The starting design is a nanobody (VHH) modelled against a thioredoxin from Cyanobacteriota. Structures and binding effects alike are inferred by computation, not observed.

Target: MVLSVNEHTFKQAVLEADGLVLVSFGTPWCGPCRILSKYLNRIDEDATHQMKVVQVNADENFKLAHDYRLKQIPTLILFDQGEVIQRIETFESRTLIREQLQAILEQVPHSA

Starting design: QVQLQESGGGLVQAGGSLRLSCAASGNIFSISAAGWYRQAPGKEREFVAGISRVGKTNYADSVKGRFTISRDNAKNTVYLQMNSLKPEDTAVYYCAVWLSPRDPDAPRHLYWGQGTQVTVSS

Structure prediction before any mutation:
Amino acid sequence: MVLSVNEHTFKQAVLEADGLVLVSFGTPWCGPCRILSKYLNRIDEDATHQMKVVQVNADENFKLAHDYRLKQIPTLILFDQGEVIQRIETFESRTLIREQLQAILEQVPHSA
Amino acid sequence: QVQLQESGGGLVQAGGSLRLSCAASGNIFSISAAGWYRQAPGKEREFVAGISRVGKTNYADSVKGRFTISRDNAKNTVYLQMNSLKPEDTAVYYCAVWLSPRDPDAPRHLYWGQGTQVTVSS
């Protein structure tokens, strides 16, 4: 299950993490967010990827939504060593979601 | 098109009260969640108060016990009651809302008001 973080735990969970963290900004009631959440749970459960996945409820974390300049939800932000390295804001179809997540996974180290 | 209209700002003496309103209009279904932010000159915009879809509230430490966020869903309006105002509360106050679109499967967008000035004199 993908870890939920908020404005009080974000620094420790994301900014101070020792590697890749994929942060999903969304809400439980948003249709595209629910689709994305299913893919993220599968990625999180796959122990071969060296990438932490967390989720933020944007309805409840307006400071974070402001700090990261969110224009819409869902939004994915990929951090590496606490630095933003990629943003994904386009989730118009199931096919596009899958393709964008696969492209992220191709950047991720994995254990053999 | 969606518009947010803040009102209720102005000049008030320290210890006084103001009530800010943020009304959403246009082609909307409802306000999902809302927040108030403020920005003093030369400073970054900071969080003041938020209210979630289910009515859960939170506040910045600097305003706890003095400010109360509330909402009136029938009017698509969010309020910030500000009591015991201090000169350090002087700022432009912005509302921000997540709106529920007519299509439940559409992405949710964050909308900001234009801001309302609050000035607290000593």

Numbering runs sequentially along each chain, without an antibody scheme. The binder's framework residues Y37, R45, F47 and W112 lie against a target helix bearing F62, K63 and H66. In CDR3, W98 nestles among the target's A58, D59, F62, Q72 and I73, while R108 and L110 form backbone hydrogen bonds with the target loop at I73 and K71. CDR1 meets the target's D59 and F62, and CDR2 reaches its W29.

## Round 1: P107M

Swapped into the starting design, the P107M change is not predicted to alter binding. The CDR3 proline only grazes the target, whereas methionine reaches the target's Q72, P74, T90 and F91. Binder H109 gains a hydrogen bond, but W98 loses one and W112 leaves the target's H66. Gains and losses may cancel, and proline stays.

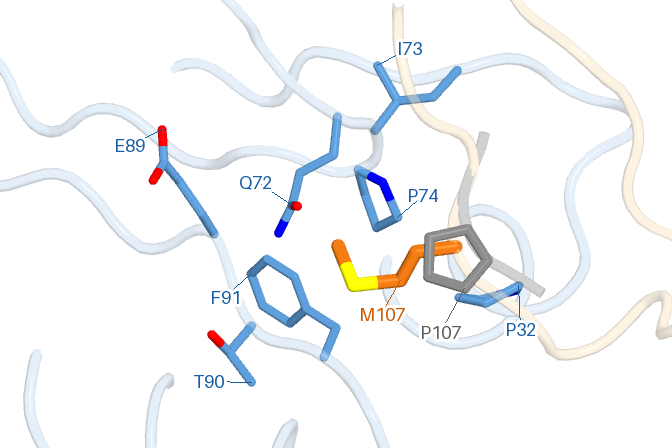
P107M beside target Q72, P74, T90 and F91, with the old side chain gray, the new one orange and target residues blue. Throughout, dashed lines are the polar contacts of just the one model drawn; the text follows the consensus of the predictions, so the two can differ.

## Round 2: S32Y

Think of S32Y as a neutral edit for predicted binding. In CDR1, serine's hydrogen bond to the target's D59 gives way to tyrosine's contact with the target's W29. Neither interaction appears to be worth more than the other, and serine is kept.

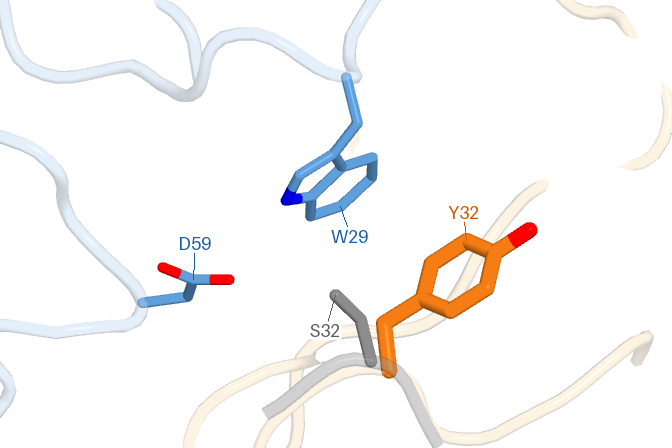
S32Y with target W29 and D59.

## Round 3: L110V

L110V is predicted to be unfavorable for binding. The CDR3 leucine pairs its backbone with the target's K71, and with valine the complex cannot be placed reliably. Valine can make the same backbone bond, so the contacts offer no clear explanation. The swap is dropped.

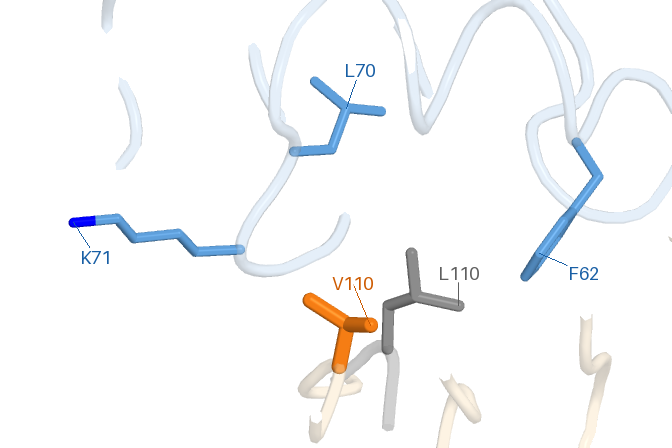
L110V with target F62, L70 and K71.

## Round 4: G35R

In this binder, G35R is expected to reduce binding. The CDR1 glycine lies at the edge of contact with the target's F62, and arginine leaves no trustworthy model of the complex. A long, charged side chain probably cannot fit beside that ring, so glycine remains.

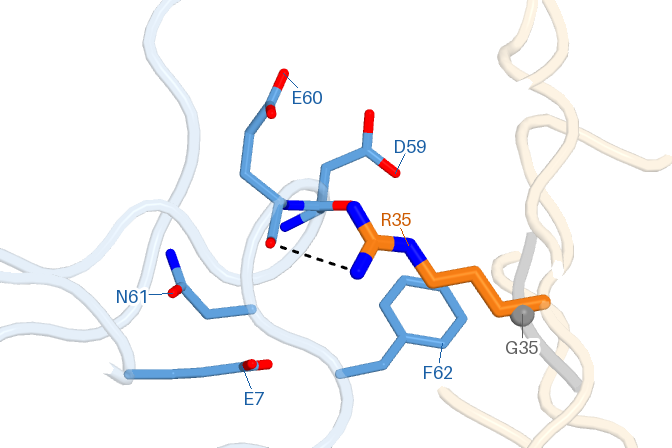
G35R with target D59, E60, N61 and F62.

## Round 5: A33H

Swapped into the running best, the A33H change impairs predicted binding. This CDR1 alanine rests against the target's D59 and F62, while the histidine variant finds no convincing bound arrangement. The space may suit a methyl group but not a ring, and the swap is discarded.

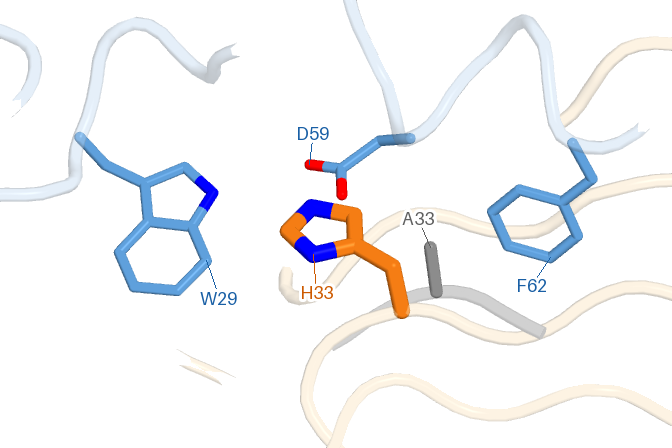
A33H with target W29, D59 and F62.

## Round 6: R108M

Think of R108M as a large upgrade to predicted binding. The CDR3 arginine lies against the target's W29 and I73. Methionine keeps the side-chain contact and backbone bond with I73, but touches the target's C30 instead of W29. A flexible, uncharged side chain plausibly suits this nonpolar patch better than one whose charge needs water.

CDR2 also engages more fully: the backbone of R53 bonds to the target's D59, V54 meets its W29, and K56 forms a salt bridge with its E60. This design becomes the running best.

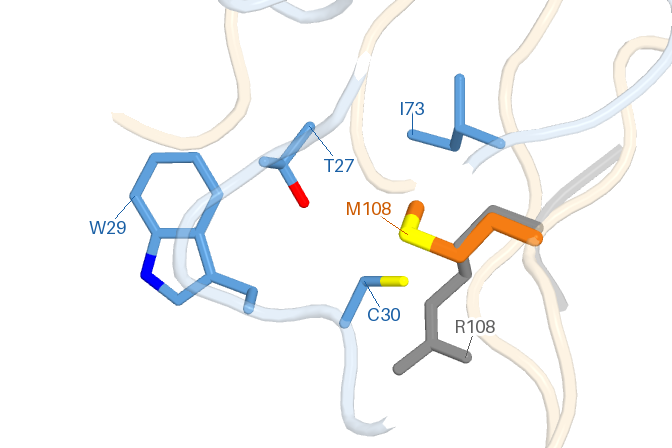
R108M with target T27, W29, C30 and I73.

## Round 7: P104I+L110Y

P104I+L110Y, both in CDR3, is predicted to be unfavorable for binding. Tyrosine preserves leucine's contacts with the target's K71, but isoleucine loses proline's backbone bond to the target's G31. Binder S32 gains a hydrogen bond to the target's W29, while Y37 slips off the target's F62 and the new V54 and K56 contacts disappear. Neither swap can be blamed separately, and both are dropped.

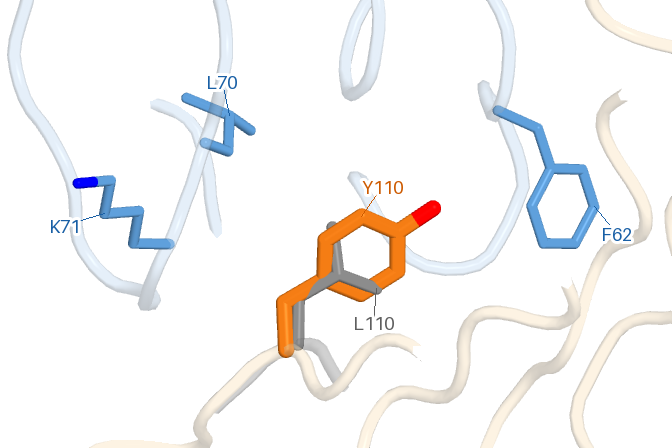
L110Y with target F62, L70 and K71.

## Round 8: S32G+L110V

In this binder, S32G+L110V leaves predicted binding about the same. Glycine gives up the hydrogen bond to the target's D59, while valine keeps both the backbone pairing and the packing with the target's K71. The contrast with round 3 suggests that valine's effect depends on context, perhaps on support from M108 or on the accompanying glycine. The pair is not adopted.

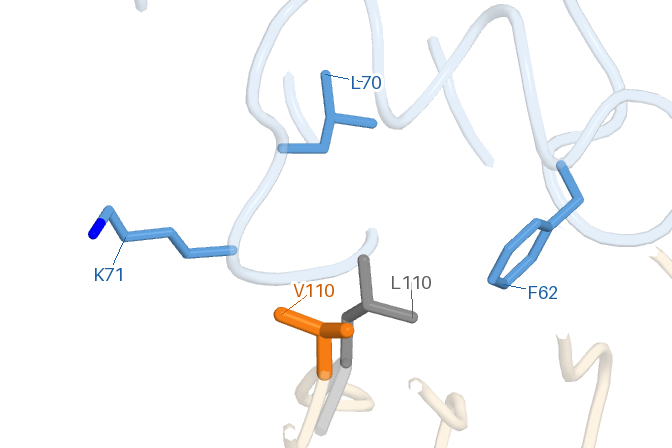
L110V with target F62, L70 and K71.

## Round 9: G35A+D105S

Swapped into the running best, the G35A+D105S change is predicted to boost binding. Alanine's methyl group settles against the target's F62, apparently filling a gap too small for arginine. In CDR3, serine removes a negative charge but, like aspartate, only brushes the target's P32. Binder M108 adds contact with the target's W29, though R45 leaves the target's H66 and P104 loses its backbone bond. The added packing is a plausible cause, but neither swap is tested alone. Both are carried forward.

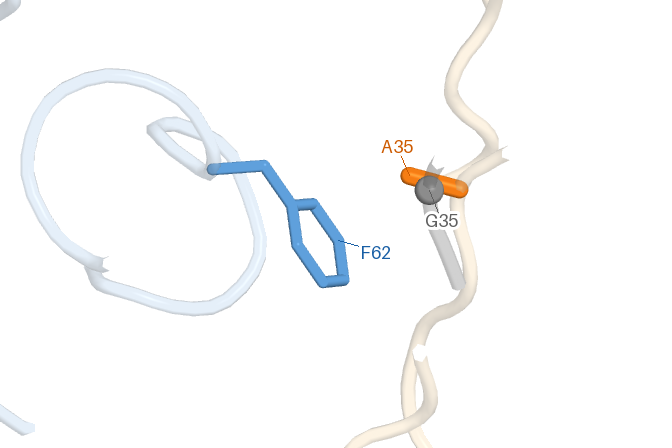
G35A with target F62.

## Round 10: S32R

Think of S32R as a large downgrade to predicted binding. Arginine loses serine's hydrogen bond and forms no salt bridge in its place, merely skimming the target's W29 and D59. Binder V54 also parts from that tryptophan. Since the tyrosine and glycine variants tolerate losing the bond, arginine's length and charge are the likelier problem. Serine stays.

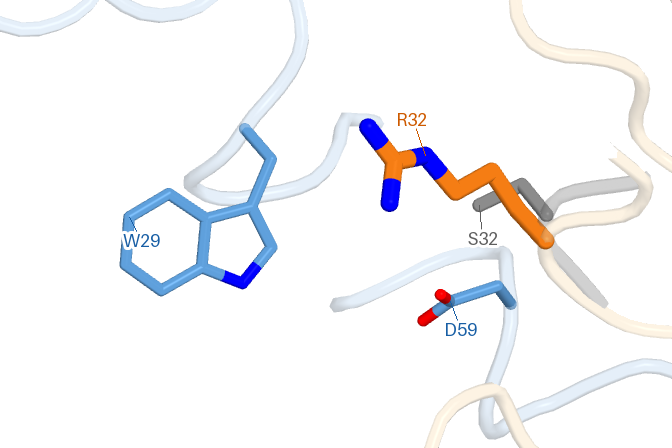
S32R with target W29 and D59.

## Round 11: A106M

A106M is computed to be neutral for binding. Both side chains at this CDR3 position hardly reach the target's P32, so the extra nonpolar surface seems to find nothing to cover. Binder R45 regains the target's H66 without evident benefit, and alanine is retained.

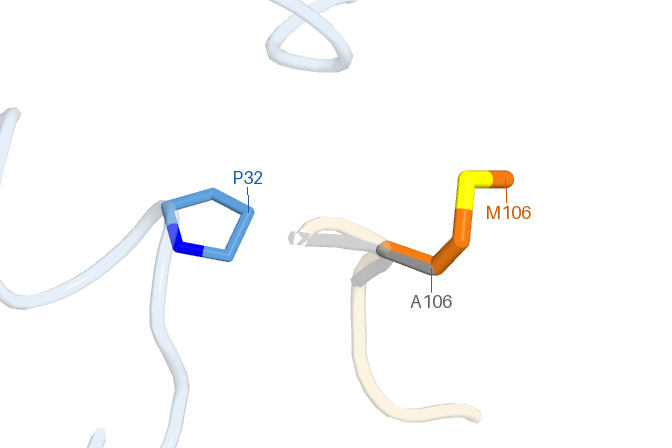
A106M with target P32.

## Round 12: W98V

In this binder, W98V sharply reduces predicted binding. The CDR3 tryptophan spans the target's A58, F62, L70, Q72 and I73 and hydrogen-bonds to the backbone of A58. Valine reaches only F62 and I73 and has no side-chain donor. Binder L110 picks up nearby contacts, but M108 loses its packing with the target's I73. The indole appears to anchor the interface by bridging the target's helix and loops, and it is kept.

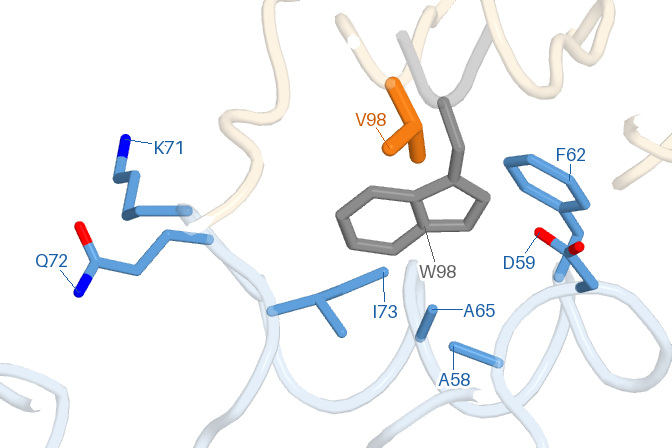
W98V with target A58, D59, F62, A65, K71, Q72 and I73.

## Round 13: R53Y

Swapped into the running best, the R53Y change is not expected to alter binding. Like arginine, tyrosine at this CDR2 position lies against the target's W29 and bonds through its backbone to the target's D59. Binder S32 loses its hydrogen bond at little apparent cost. Positive charge seems dispensable here, though arginine stays.

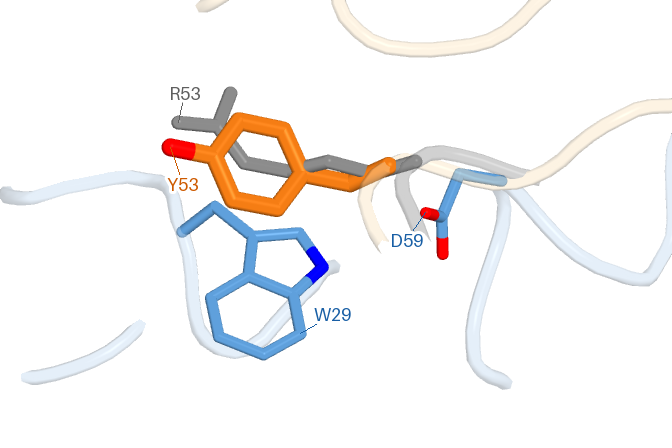
R53Y with target W29 and D59.

## Round 14: S105K

Think of S105K as a neutral edit for predicted binding. Lysine, like serine, has only glancing contact with the target's P32, and its charge probably remains in solvent. The running best is unchanged.

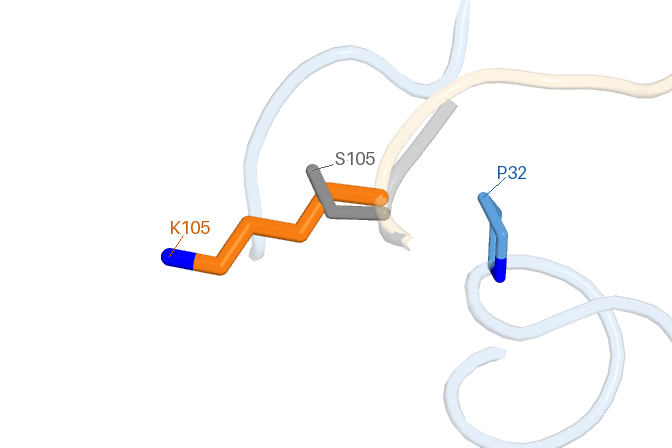
S105K with target P32.

## Round 15: H109Y

H109Y is predicted to be favorable for binding. Both rings at this CDR3 position rest on the target's Q72, so no new contact explains the gain. The larger tyrosine may cover the glutamine better or steady the backbone pairing on either side. It joins the running best.

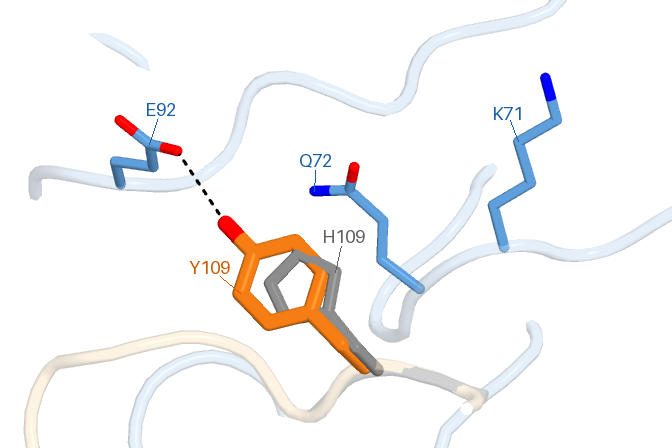
H109Y with target K71, Q72 and E92.

## Round 16: A34D

In this binder, A34D reduces computed binding. Neither residue at this CDR1 position does more than graze the target's F62, so the contacts do not account for the loss. This side chain usually points into a nanobody's core, where a charge could unsettle the neighboring A33 and A35. Alanine is kept.

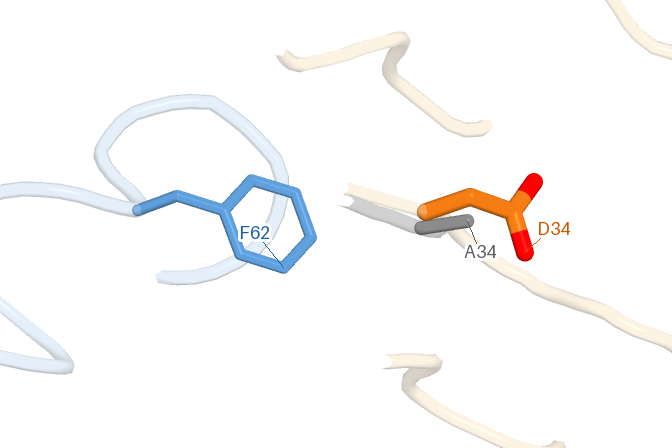
A34D with target F62.

## Round 17: G50I+S52N

Swapped into the running best, the G50I+S52N change is predicted to impair binding. Within CDR2, isoleucine adds packing on the target's E60 and F62, while asparagine loses serine's hold on the target's D59. Despite gains elsewhere, binder F47 leaves the target's F62, and Y37 moves its hydrogen bond to the target's K63 and leaves its H66. Added bulk may displace the helix, but the two effects cannot be separated. Neither swap is kept.

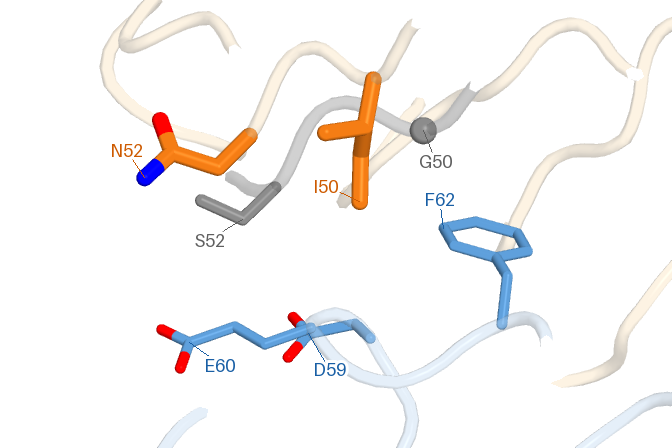
G50I+S52N with target D59, E60 and F62.

## Round 18: A96M

Think of A96M as making little difference to predicted binding. At the base of CDR3, methionine reaches the target's F62, A65 and H66, where alanine only skirts F62. However, binder Y37 loses its packing on that phenylalanine and W98 leaves the target's K71. The new contacts seem to replace old ones, and alanine stays.

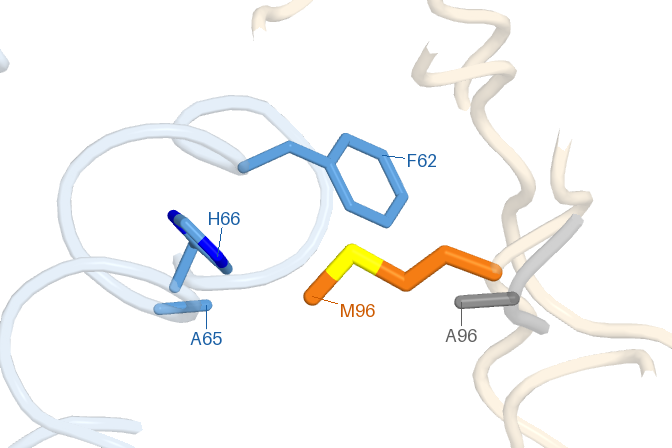
A96M with target F62, A65 and H66.

## Round 19: R53S

R53S is expected to be unfavorable for binding. Serine retains contact with the target's W29 and the backbone bond to its D59, even adding a side-chain bond to that aspartate. Binder M108, however, loses contact with the tryptophan. Since arginine and tyrosine perform alike, a large side chain may be needed to cover W29 and hold it in place. The swap is dropped.

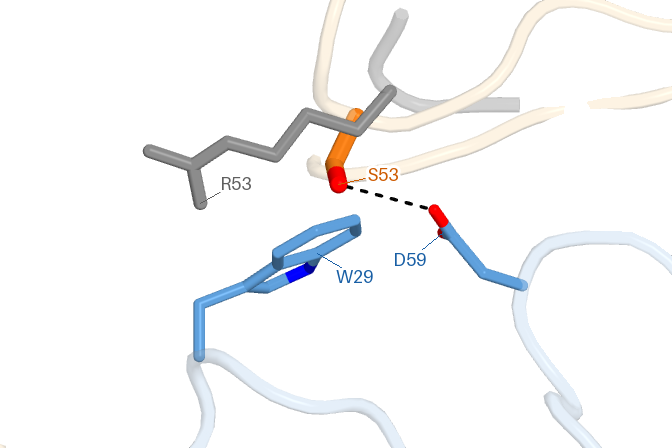
R53S with target W29 and D59.

## The resulting design

The best design overall carries G35A+D105S+R108M+H109Y. It is predicted to bind far better than the starting design, and its interface is modelled with confidence.

Final design: QVQLQESGGGLVQAGGSLRLSCAASGNIFSISAAAWYRQAPGKEREFVAGISRVGKTNYADSVKGRFTISRDNAKNTVYLQMNSLKPEDTAVYYCAVWLSPRDPSAPMYLYWGQGTQVTVSS

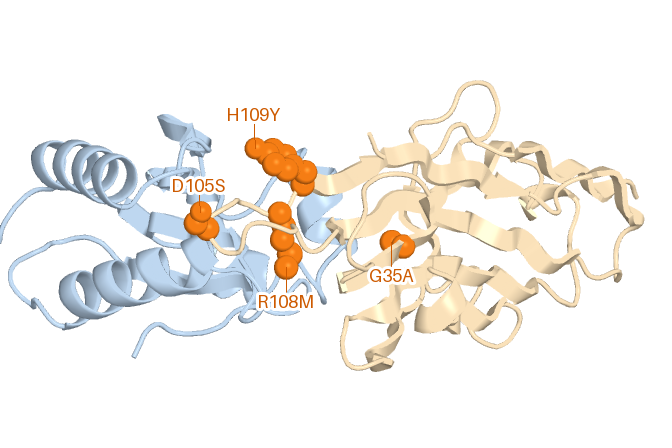
The whole final complex, with the target pale blue, the binder pale orange and the side chains that differ from the start as orange spheres.

## What the predictions favor

The predictions favor tryptophan at binder position 98, bridging the target's F62 and the loop from L70 to I73. They favor methionine over arginine at binder position 108, against the target's W29, C30 and I73, and tyrosine over histidine at 109, against its Q72. The binder backbone at 108 and 110 pairs with this same loop, while framework residues Y37, R45, F47 and W112 cradle the target's helix.

Around the target's D59 and F62, small side chains fare best: alanine at binder positions 33 to 35, glycine at 50 and serine at 52, although the evidence for G35A and for the last two positions comes from paired swaps. Binder position 53 appears to need a large side chain against the target's W29, charged or not. The swaps tried at binder positions 96, 106 and 107, and lysine at 105, offer no predicted gain.

The models argue against arginine at binder positions 32 and 35, histidine at 33, aspartate at 34, and shrinking 53 or 98. They also caution against prizing an added contact that displaces an existing one.